Residue swaps in an 83-residue minibinder modelled against a bacterial plasmid stabilization system protein

The target is a plasmid stabilization system protein from Bacteria; the sequence used may be one domain of it. The site addressed here poses a mixed chemical problem. Target residues Phe45, Trp49, Pro50, Leu60 and Leu85 offer nonpolar surface that a binder must cover, while Arg41, Arg57, Arg58, Arg62, Arg63 and Lys47 crowd the same region with positive charge. Stretches of target backbone near Lys47, Ala48 and Arg63 also present polar groups. A binder therefore has to be greasy in some places and polar or acidic in others, with each kind of side chain in the right spot.

Structures and outcomes alike were computed, not measured: every statement about binding rests on a score calculated from a predicted interface. Whether any of these designs binds in reality is unknown.

Target sequence: MKYSFHPEAEIEFIEAIEYYEERESGLGYDFAIEVYSAIERMIAFPKAWPIIEEDIRRSLVRRFPYGILYSAEKEGVCIVAVMHLHREPKYWKHRI

Starting minibinder sequence: NEEEKLEEALELLDLFKEIYDENKDAYPDVLAEFKESFKAFLKEIGIEELDEEELEEIESAEDIDDMYERIREIIREALRRLR

Modelled complex:
């Protein structure tokens, strides 16, 4: 099973990495590892996380207050958002 | 193999609990999301039909630790039935 990022989700991921790296050297790297670990769990168990809206599910990230919004598709998962948990709940809806 | 999948599920349950514990202060519905996530997870690993008593145990959980123990026992019972 494969995965892909919506372009806006990829931007969010990169921006979050930069944010954490600015706070502490190495913290952005730690964040990236946790996001990739969450993606691996999504690929292994694509339907384990509940649907939050339409066909979109949200997986949580270890250590960091982030969720990864994705759709489980036939060929893999499509990552729709890398979202700080305190953001407006549906700001990402235009991406689907 | 069903037994291997259930053993992996026990390991992942520990990780999911840790993740939800870390996030319980970040937003207000962590326990409810945990309940839904683990019900979906049990179905995906092959525990497709929870009886009414098992569902009530999950729904009646008062905190994440309580939910973890109830789900852990459901998975362990499924393992015992295979062995």

The starting minibinder had no reliably predicted placement on the target, so its contacts could not be read. Each variant below was built on the working design, meaning the best-ranked sequence up to that point, and its swaps were kept only if it ranked higher. In the binder, helix 1 includes positions 5 to 26, position 27 lies in a loop, and helix 2 includes positions 33 to 45.

1. Applied to the starting design, p.Leu12Phe + p.Phe34Val was predicted to favor binding strongly, and both swaps were carried forward. The binder now had a confident placement. Phe12, on helix 1, lay against target Arg41, Phe45, Ala48 and Trp49, and Val34, on helix 2, lay against target Pro50. A large aromatic side chain plausibly suits the nonpolar surface around Phe45 and Trp49. The two swaps came together, so their shares of the gain cannot be separated.

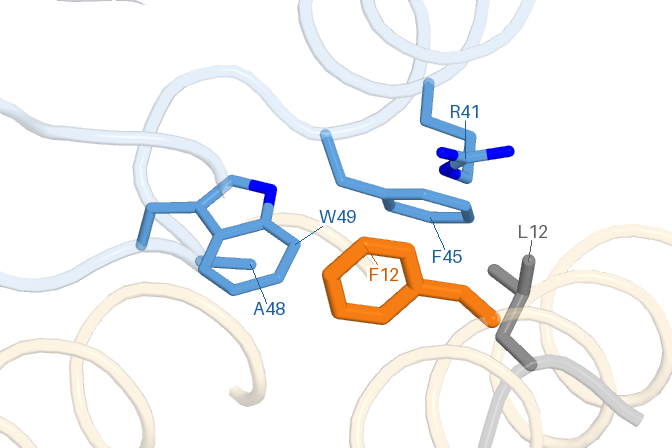
Close-up of p.Leu12Phe with target residues Arg41, Phe45, Ala48 and Trp49; the old side chain is gray, the new one orange and the target's residues blue. Dashes in these pictures mark polar contacts in a single prediction; the text counts only contacts that most of the models share.

2. The swap p.Asn23Leu was predicted to weaken binding to the target strongly, and the working design kept Asn23. This helix 1 residue had packed against target Leu60 and Leu85. With leucine there, the model no longer placed the binder with confidence, so no new contacts could be read. The old contacts do not explain the result, since leucine would ordinarily be expected to suit two leucine neighbors.

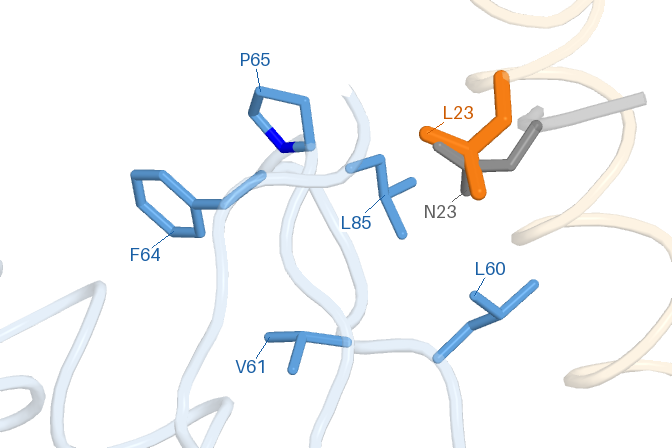
Close-up of p.Asn23Leu with target residues Leu60, Val61, Phe64, Pro65 and Leu85.

3. Variant p.Glu18Asp + p.Glu22Ile + p.Asp25Thr behaved in the predictions as a severely compromised binder and was set aside. All three positions are on helix 1. In the working design, Glu18 formed a salt bridge with target Arg62, Glu22 made slight contact with target Arg63, and Asp25 had no steady contact with the target. The variant had no dependable pose. Shortening one acid and removing another probably weakened the match to the arginines, but the three swaps were not tested apart.

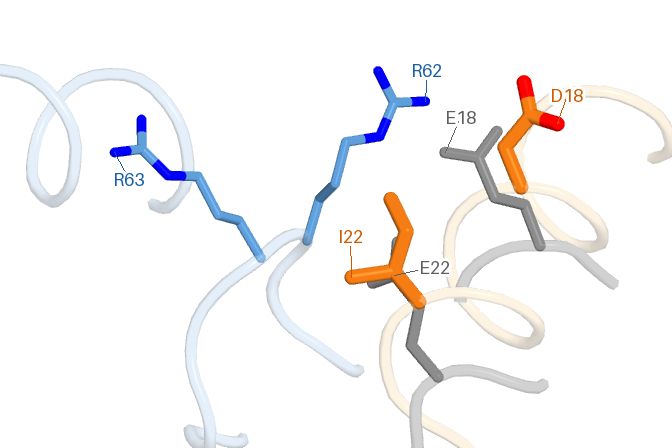
Close-up of p.Glu22Ile and p.Glu18Asp with target residues Arg62 and Arg63.

4. Applied to the working design, p.Glu22Met + p.Glu44Lys was predicted to disfavor binding strongly, so both glutamates stayed. Glu44, on helix 2, had packed against target Pro46 and Lys47, and its side chain had hydrogen-bonded to the backbone of Lys47. Glu22 had only grazed target Arg63. The predicted placement became unreliable. Putting a lysine beside target Lys47 brings like charges together, a likely contributor, though the methionine at position 22 may also have played a part.

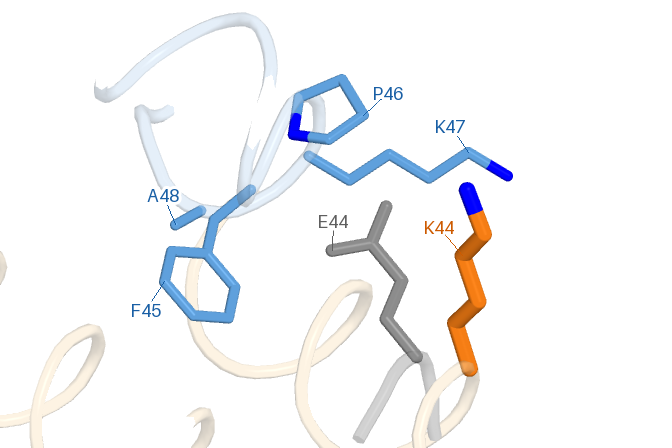
Close-up of p.Glu44Lys, with the variant laid onto the earlier design's pose, and target residues Phe45, Pro46, Lys47 and Ala48.

5. The pair p.Glu8Gln + p.Phe38Tyr was predicted to weaken binding to the target, and neither swap was adopted. On helix 1, Gln8 packed against target Phe45, where Glu8 had made only slight contact. On helix 2, Tyr38 lost the faint touch that Phe38 had made with target Ala48. Neighboring Ser37 also lost its side-chain hydrogen bond to the backbone of Ala48. That lost bond may account for the decline, but the contacts do not show which swap was responsible.

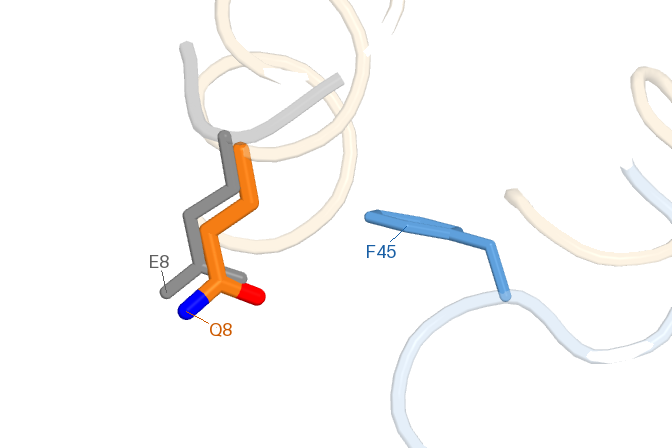
Close-up of p.Glu8Gln with target residue Phe45.

6. Variant p.Phe12Asp + p.Glu18Tyr + p.Glu44Met behaved in the predictions as a severely compromised binder, and the working design was unchanged. Before the swaps, Phe12 covered target Arg41, Phe45, Ala48 and Trp49, Glu18 paired with target Arg62, and Glu44 engaged target Pro46 and Lys47, including the Lys47 backbone. None of these contacts could be confirmed afterward, because the pose was no longer reliable. A small charged aspartate is a poor substitute for phenylalanine on nonpolar surface, which may be part of the reason. The individual effects remain unresolved.

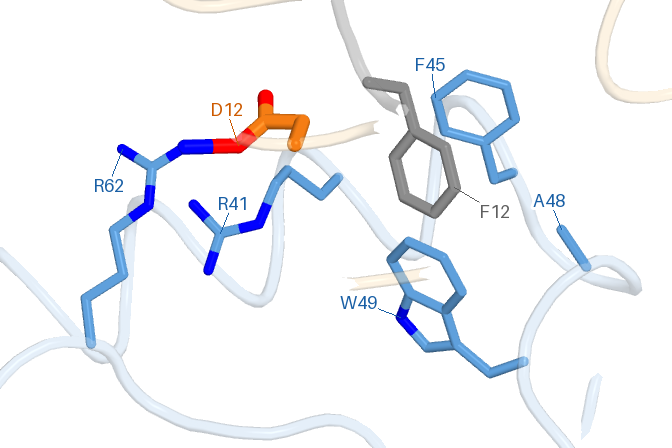
Close-up of p.Phe12Asp with target residues Arg41, Phe45, Ala48, Trp49 and Arg62.

7. Applied to the working design, p.Leu15Glu + p.Asn23Leu + p.Tyr27Ser was predicted to favor binding, and all three swaps were carried forward. Position 15, on helix 1, had touched target Arg41 and Arg62 as leucine; as glutamate it packed against Arg41 alone. Leu23 packed against target Leu60 but lost the Leu85 contact of Asn23. In the loop, Tyr27 had covered target Trp49, Pro50 and Leu60, whereas Ser27 hydrogen-bonded to target Arg58. An acid near arginines is a reasonable source of benefit, though not an isolated one. Leu23 had done badly alone, so its effect appeared to depend on its companions.

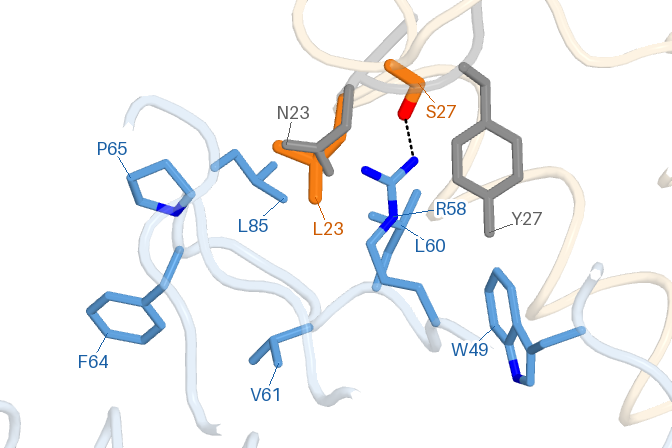
Close-up of p.Asn23Leu and p.Tyr27Ser with target residues Trp49, Arg58, Leu60, Val61, Phe64, Pro65 and Leu85.

8. The swap p.Leu23Lys was predicted to weaken binding to the target, and Leu23 was retained. The new lysine packed against target Leu60 and Leu85, and its side chain hydrogen-bonded to the backbone of target Val61 and Phe64. Binder Glu15 also gained a salt bridge with target Arg62, while binder Ala26 lost its packing against Leu85. On contacts alone this looks richer, so they do not explain the decline. One possibility is that another positive charge is unwelcome at an arginine-rich site.

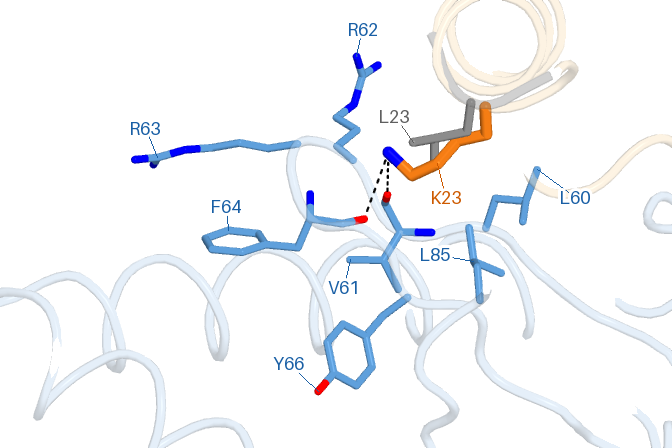
Close-up of p.Leu23Lys with target residues Leu60, Val61, Arg62, Arg63, Phe64, Tyr66 and Leu85.

9. Variant p.Ile19Val + p.Leu23Ile + p.Glu44Asn behaved in the predictions as a severely compromised binder and was not kept. In the working design, Ile19 packed against target Leu60 and Arg62, Leu23 against Leu60, and Glu44 against Pro46 and Lys47, with a hydrogen bond to the Lys47 backbone. The variant gave no trustworthy pose. Asparagine is shorter than glutamate and carries no charge, so it may have served target Lys47 less well. The two milder helix 1 swaps cannot be cleared of blame.

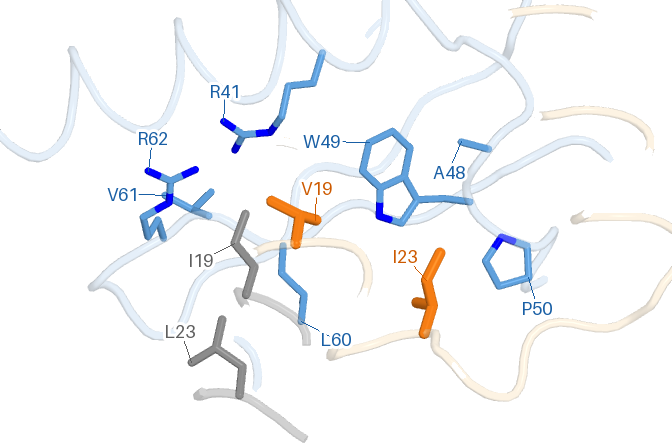
Close-up of p.Ile19Val and p.Leu23Ile with target residues Arg41, Ala48, Trp49, Pro50, Leu60, Val61 and Arg62.

10. Applied to the working design, p.Lys5Tyr + p.Ser37Val + p.Glu44Asp was predicted to disfavor binding strongly, leaving the sequence as before. Lys5, on helix 1, had only brushed target Ala44 and Phe45. On helix 2, Ser37 had packed against target Pro50 and hydrogen-bonded through its side chain to the Ala48 backbone, while Glu44 had held Pro46 and Lys47. No confident arrangement survived. Valine's side chain cannot form the hydrogen bond that serine made, a plausible part of the loss, but the three changes were not separated.

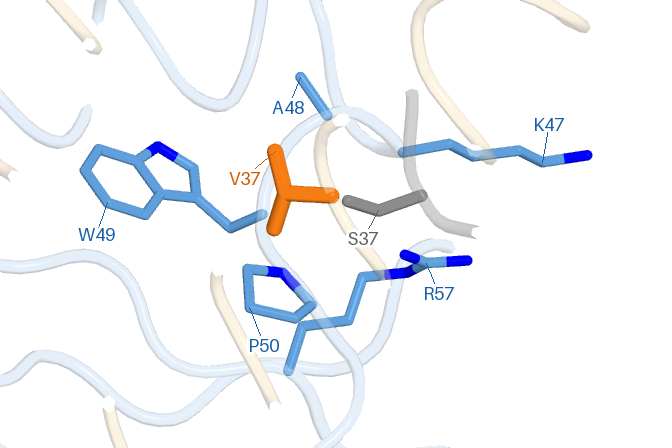
Close-up of p.Ser37Val, with the variant laid onto the earlier design's pose, and target residues Lys47, Ala48, Trp49, Pro50 and Arg57.

11. The swap p.Glu44Ala was predicted to weaken binding to the target strongly, and Glu44 stayed in place. As the only change, it tied the loss directly to this helix 2 position. Glu44 had packed against target Pro46 and Lys47 and hydrogen-bonded to the Lys47 backbone. Alanine has neither the length nor the polar group to replace those contacts, the likely reason that the predicted placement was no longer secure.

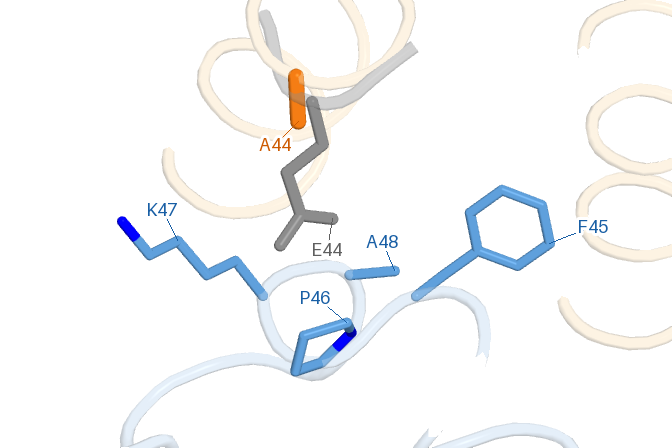
Close-up of p.Glu44Ala, with the variant laid onto the earlier design's pose, and target residues Phe45, Pro46, Lys47 and Ala48.

12. Variant p.Ile19Glu + p.Glu33Tyr behaved in the predictions as a severely compromised binder, and both original residues were retained. Ile19 had packed against target Leu60 and Arg62 from helix 1. Glu33, on helix 2, had made only light contact with target Pro50 and Ile51. The model could not settle on a pose for the variant. Burying a charged glutamate against Leu60 would be unfavorable, which may explain the outcome, but the tyrosine at position 33 could also have contributed.

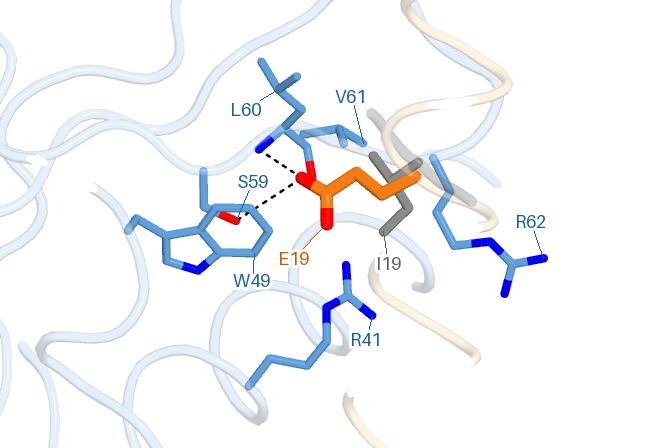
Close-up of p.Ile19Glu with target residues Arg41, Trp49, Ser59, Leu60, Val61 and Arg62.

13. Applied to the working design, p.Ser27Val was predicted to favor binding, and Val27 was carried forward. The loop serine had hydrogen-bonded to target Arg58. Valine gave up that bond and instead packed against both Arg58 and Leu85. Binder Lys5 also gained packing against target Phe45. A compact nonpolar side chain probably suits the surface beside Leu85 better than a small polar one.

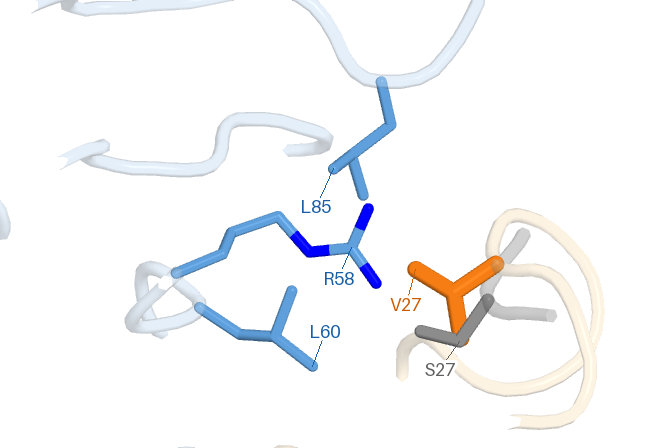
Close-up of p.Ser27Val with target residues Arg58, Leu60 and Leu85.

14. The pair p.Val27Tyr + p.Ser37Ala was predicted to weaken binding to the target strongly, and the working design kept Val27 and Ser37. Tyr27 hydrogen-bonded to target Arg58 and still packed against Leu85. Ala37 kept only the contact with target Trp49, losing those with Ala48 and Pro50 and the hydrogen bond to the Ala48 backbone. Elsewhere in the binder, Glu15 gained a salt bridge with target Arg41, but Phe12 lost Trp49, Ala26 lost Leu85 and Val34 lost Pro50. Alanine's inability to replace the serine hydrogen bond may have mattered; the pair does not settle it.

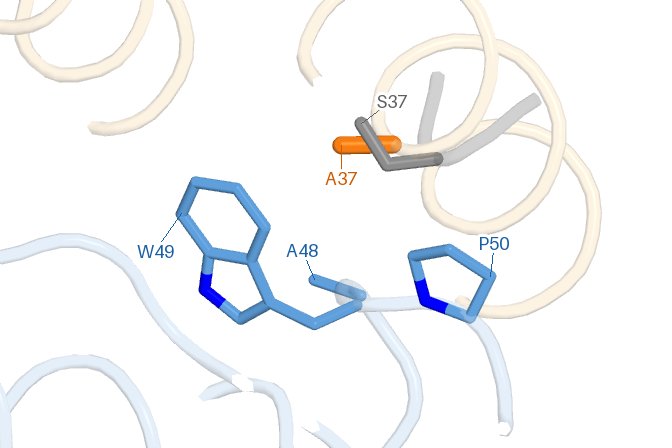
Close-up of p.Ser37Ala, with the old binder laid onto the new pose, and target residues Ala48, Trp49 and Pro50.

15. Variant p.Ile19Glu, now tested alone and with Val27 present, behaved in the predictions as a severely compromised binder. Ile19 remained in the working design, where it packed against target Leu60 and Arg62. With glutamate there, no firm placement was predicted. The nearby arginine might seem to invite an acid, but the likely cost of placing charge against Leu60 appears to have outweighed that attraction.

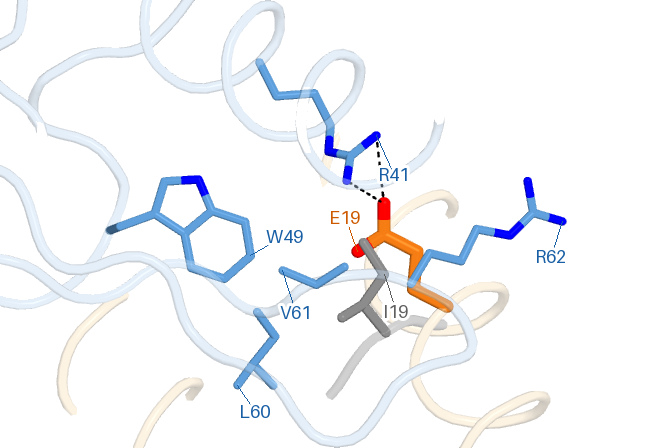
Close-up of p.Ile19Glu with target residues Arg41, Trp49, Leu60, Val61 and Arg62.

16. Applied to the working design, p.Val27Tyr was predicted to disfavor binding strongly, and valine was kept. Tyr27 packed against target Arg58 and Leu60, whereas Val27 had packed against Arg58 and Leu85. Binder Ser37 also lost its packing against target Ala48. The larger, more polar ring may fit this loop position less well than valine. As a single swap, this showed that tyrosine at position 27 was enough to cause a large predicted loss.

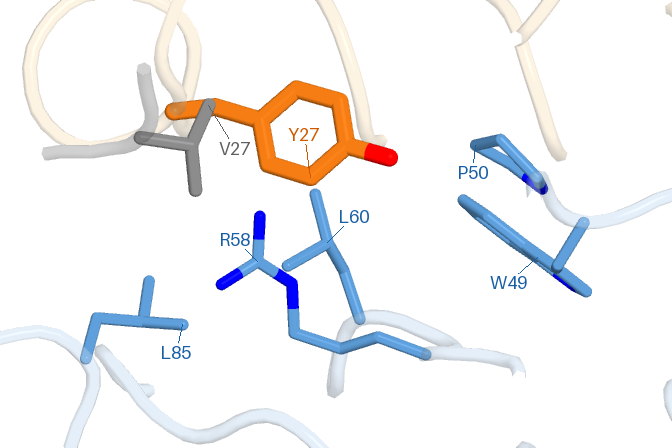
Close-up of p.Val27Tyr with target residues Trp49, Pro50, Arg58, Leu60 and Leu85.

17. The pair p.Phe16His + p.Phe41Val was predicted to weaken binding to the target strongly, and both phenylalanines stayed. His16, on helix 1, still packed against target Trp49. On helix 2, Phe41 had packed against target Phe45 and Ala48, while Val41 made only slight contact with Ala48. Binder Lys5, Phe12 and Ala26 also lost contacts with Phe45, Trp49 and Leu85, respectively, despite new contacts from Ile19 and Tyr20. Valine's smaller size plausibly left Phe45 less well covered, though the histidine's share is unknown.

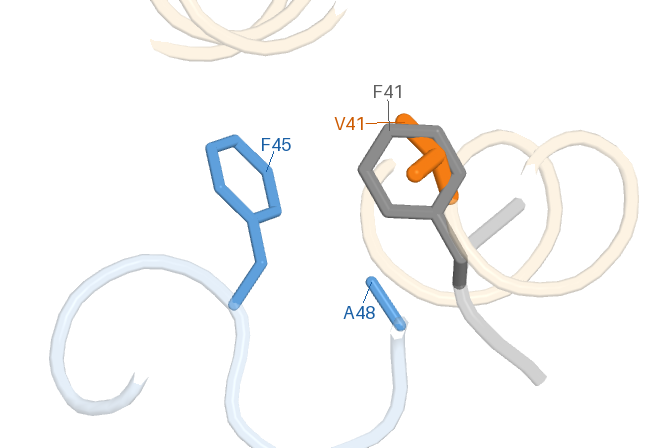
Close-up of p.Phe41Val with target residues Phe45 and Ala48.

18. Variant p.Ala40Asn behaved in the predictions as a severely compromised binder, so Ala40 was retained. This helix 2 alanine had packed against target Lys47. Asparagine made only light contact with Lys47 and Arg57. The larger polar side chain may be harder to accommodate where a small one had fitted, although so large a drop is not fully explained by the listed contacts.

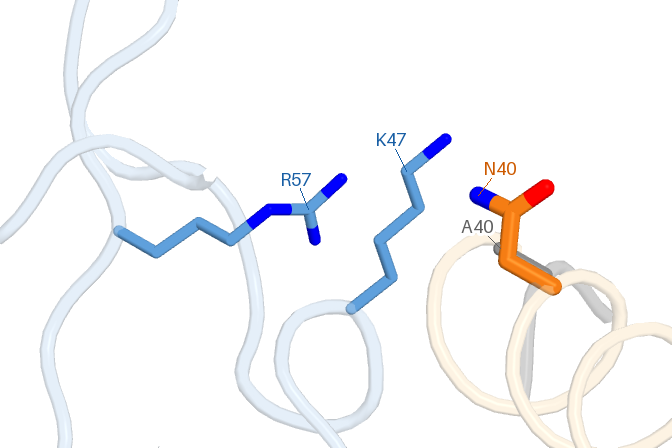
Close-up of p.Ala40Asn with target residues Lys47 and Arg57.

19. Applied to the working design, p.Val27Glu was predicted to disfavor binding strongly, and Val27 was kept. The glutamate formed a salt bridge with target Arg58 and packed against Leu60, but the valine's contact with Leu85 was gone. Binder Lys5 also lost its packing against target Phe45. The charge pairing evidently did not make up for what was lost, perhaps because a charged side chain is less suited to this partly nonpolar spot.

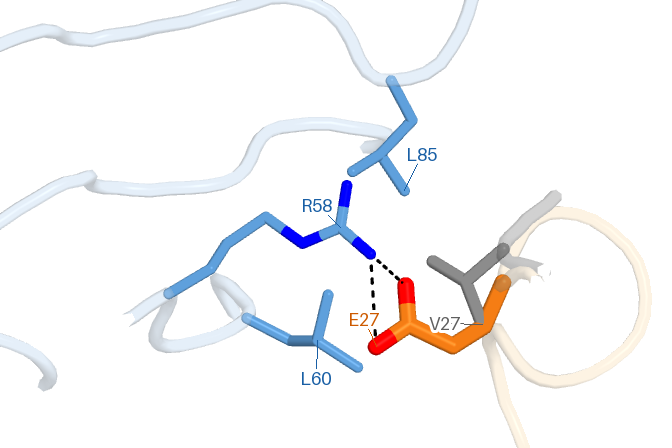
Close-up of p.Val27Glu with target residues Arg58, Leu60 and Leu85.

The best-ranked design overall was the one reached with p.Ser27Val. Relative to the starting minibinder it carried p.Leu12Phe + p.Leu15Glu + p.Asn23Leu + p.Tyr27Val + p.Phe34Val, and it was predicted to bind far better.

Final minibinder sequence: NEEEKLEEALEFLDEFKEIYDELKDAVPDVLAEVKESFKAFLKEIGIEELDEEELEEIESAEDIDDMYERIREIIREALRRLR

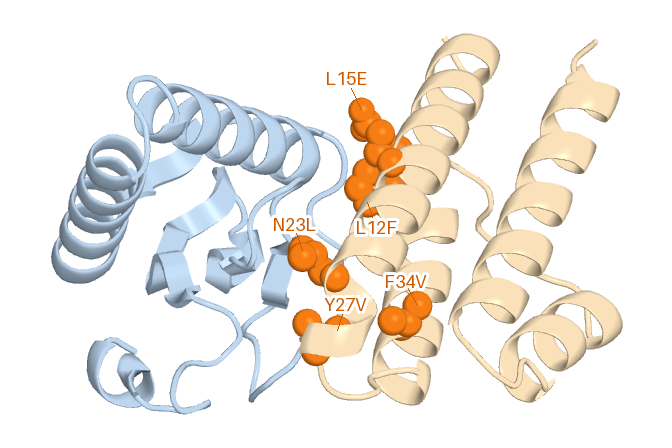
The whole final complex, with the target pale blue, the binder pale orange and the side chains that differ from the start shown as orange spheres.

What this target wants from a binder

The predictions favor a binder that covers the nonpolar surface and places its acids selectively. On helix 1, Phe12 and Phe16 covered the area around target Trp49, with Phe12 also reaching Phe45. On helix 2, Phe41 added cover over Phe45 and Ala48. Large aromatic side chains appear suited to these positions, although each was replaced only in combination with other swaps. Ile19 had firmer support: glutamate there was strongly disfavored even alone, so a nonpolar residue is the safer choice.

Acids were favored where they met the target's positive charge or its backbone. Glu44 was the clearest case. Alanine alone caused a large predicted loss, and lysine, methionine, asparagine and aspartate all appeared in strongly disfavored combinations. Glu15 and Glu18 faced target Arg62 in the final model, and Glu22 hydrogen-bonded to the Arg63 backbone, but the evidence for these three came only from grouped swaps.

Position 27 favored compact, nonpolar valine over serine, tyrosine and glutamate, even though each alternative could engage Arg58. Leucine at position 23 ranked above lysine, but its value depended on the surrounding sequence. Small residues suited helix 2 at Ala40, where asparagine was strongly disfavored, and probably at Ser37, whose hydrogen bond to the Ala48 backbone neither valine nor alanine could replace.

The predictions advise against adding positive charge near the arginines and Lys47, placing acids against Leu60 or Leu85 merely because an arginine is close, and judging a swap by its number of contacts alone.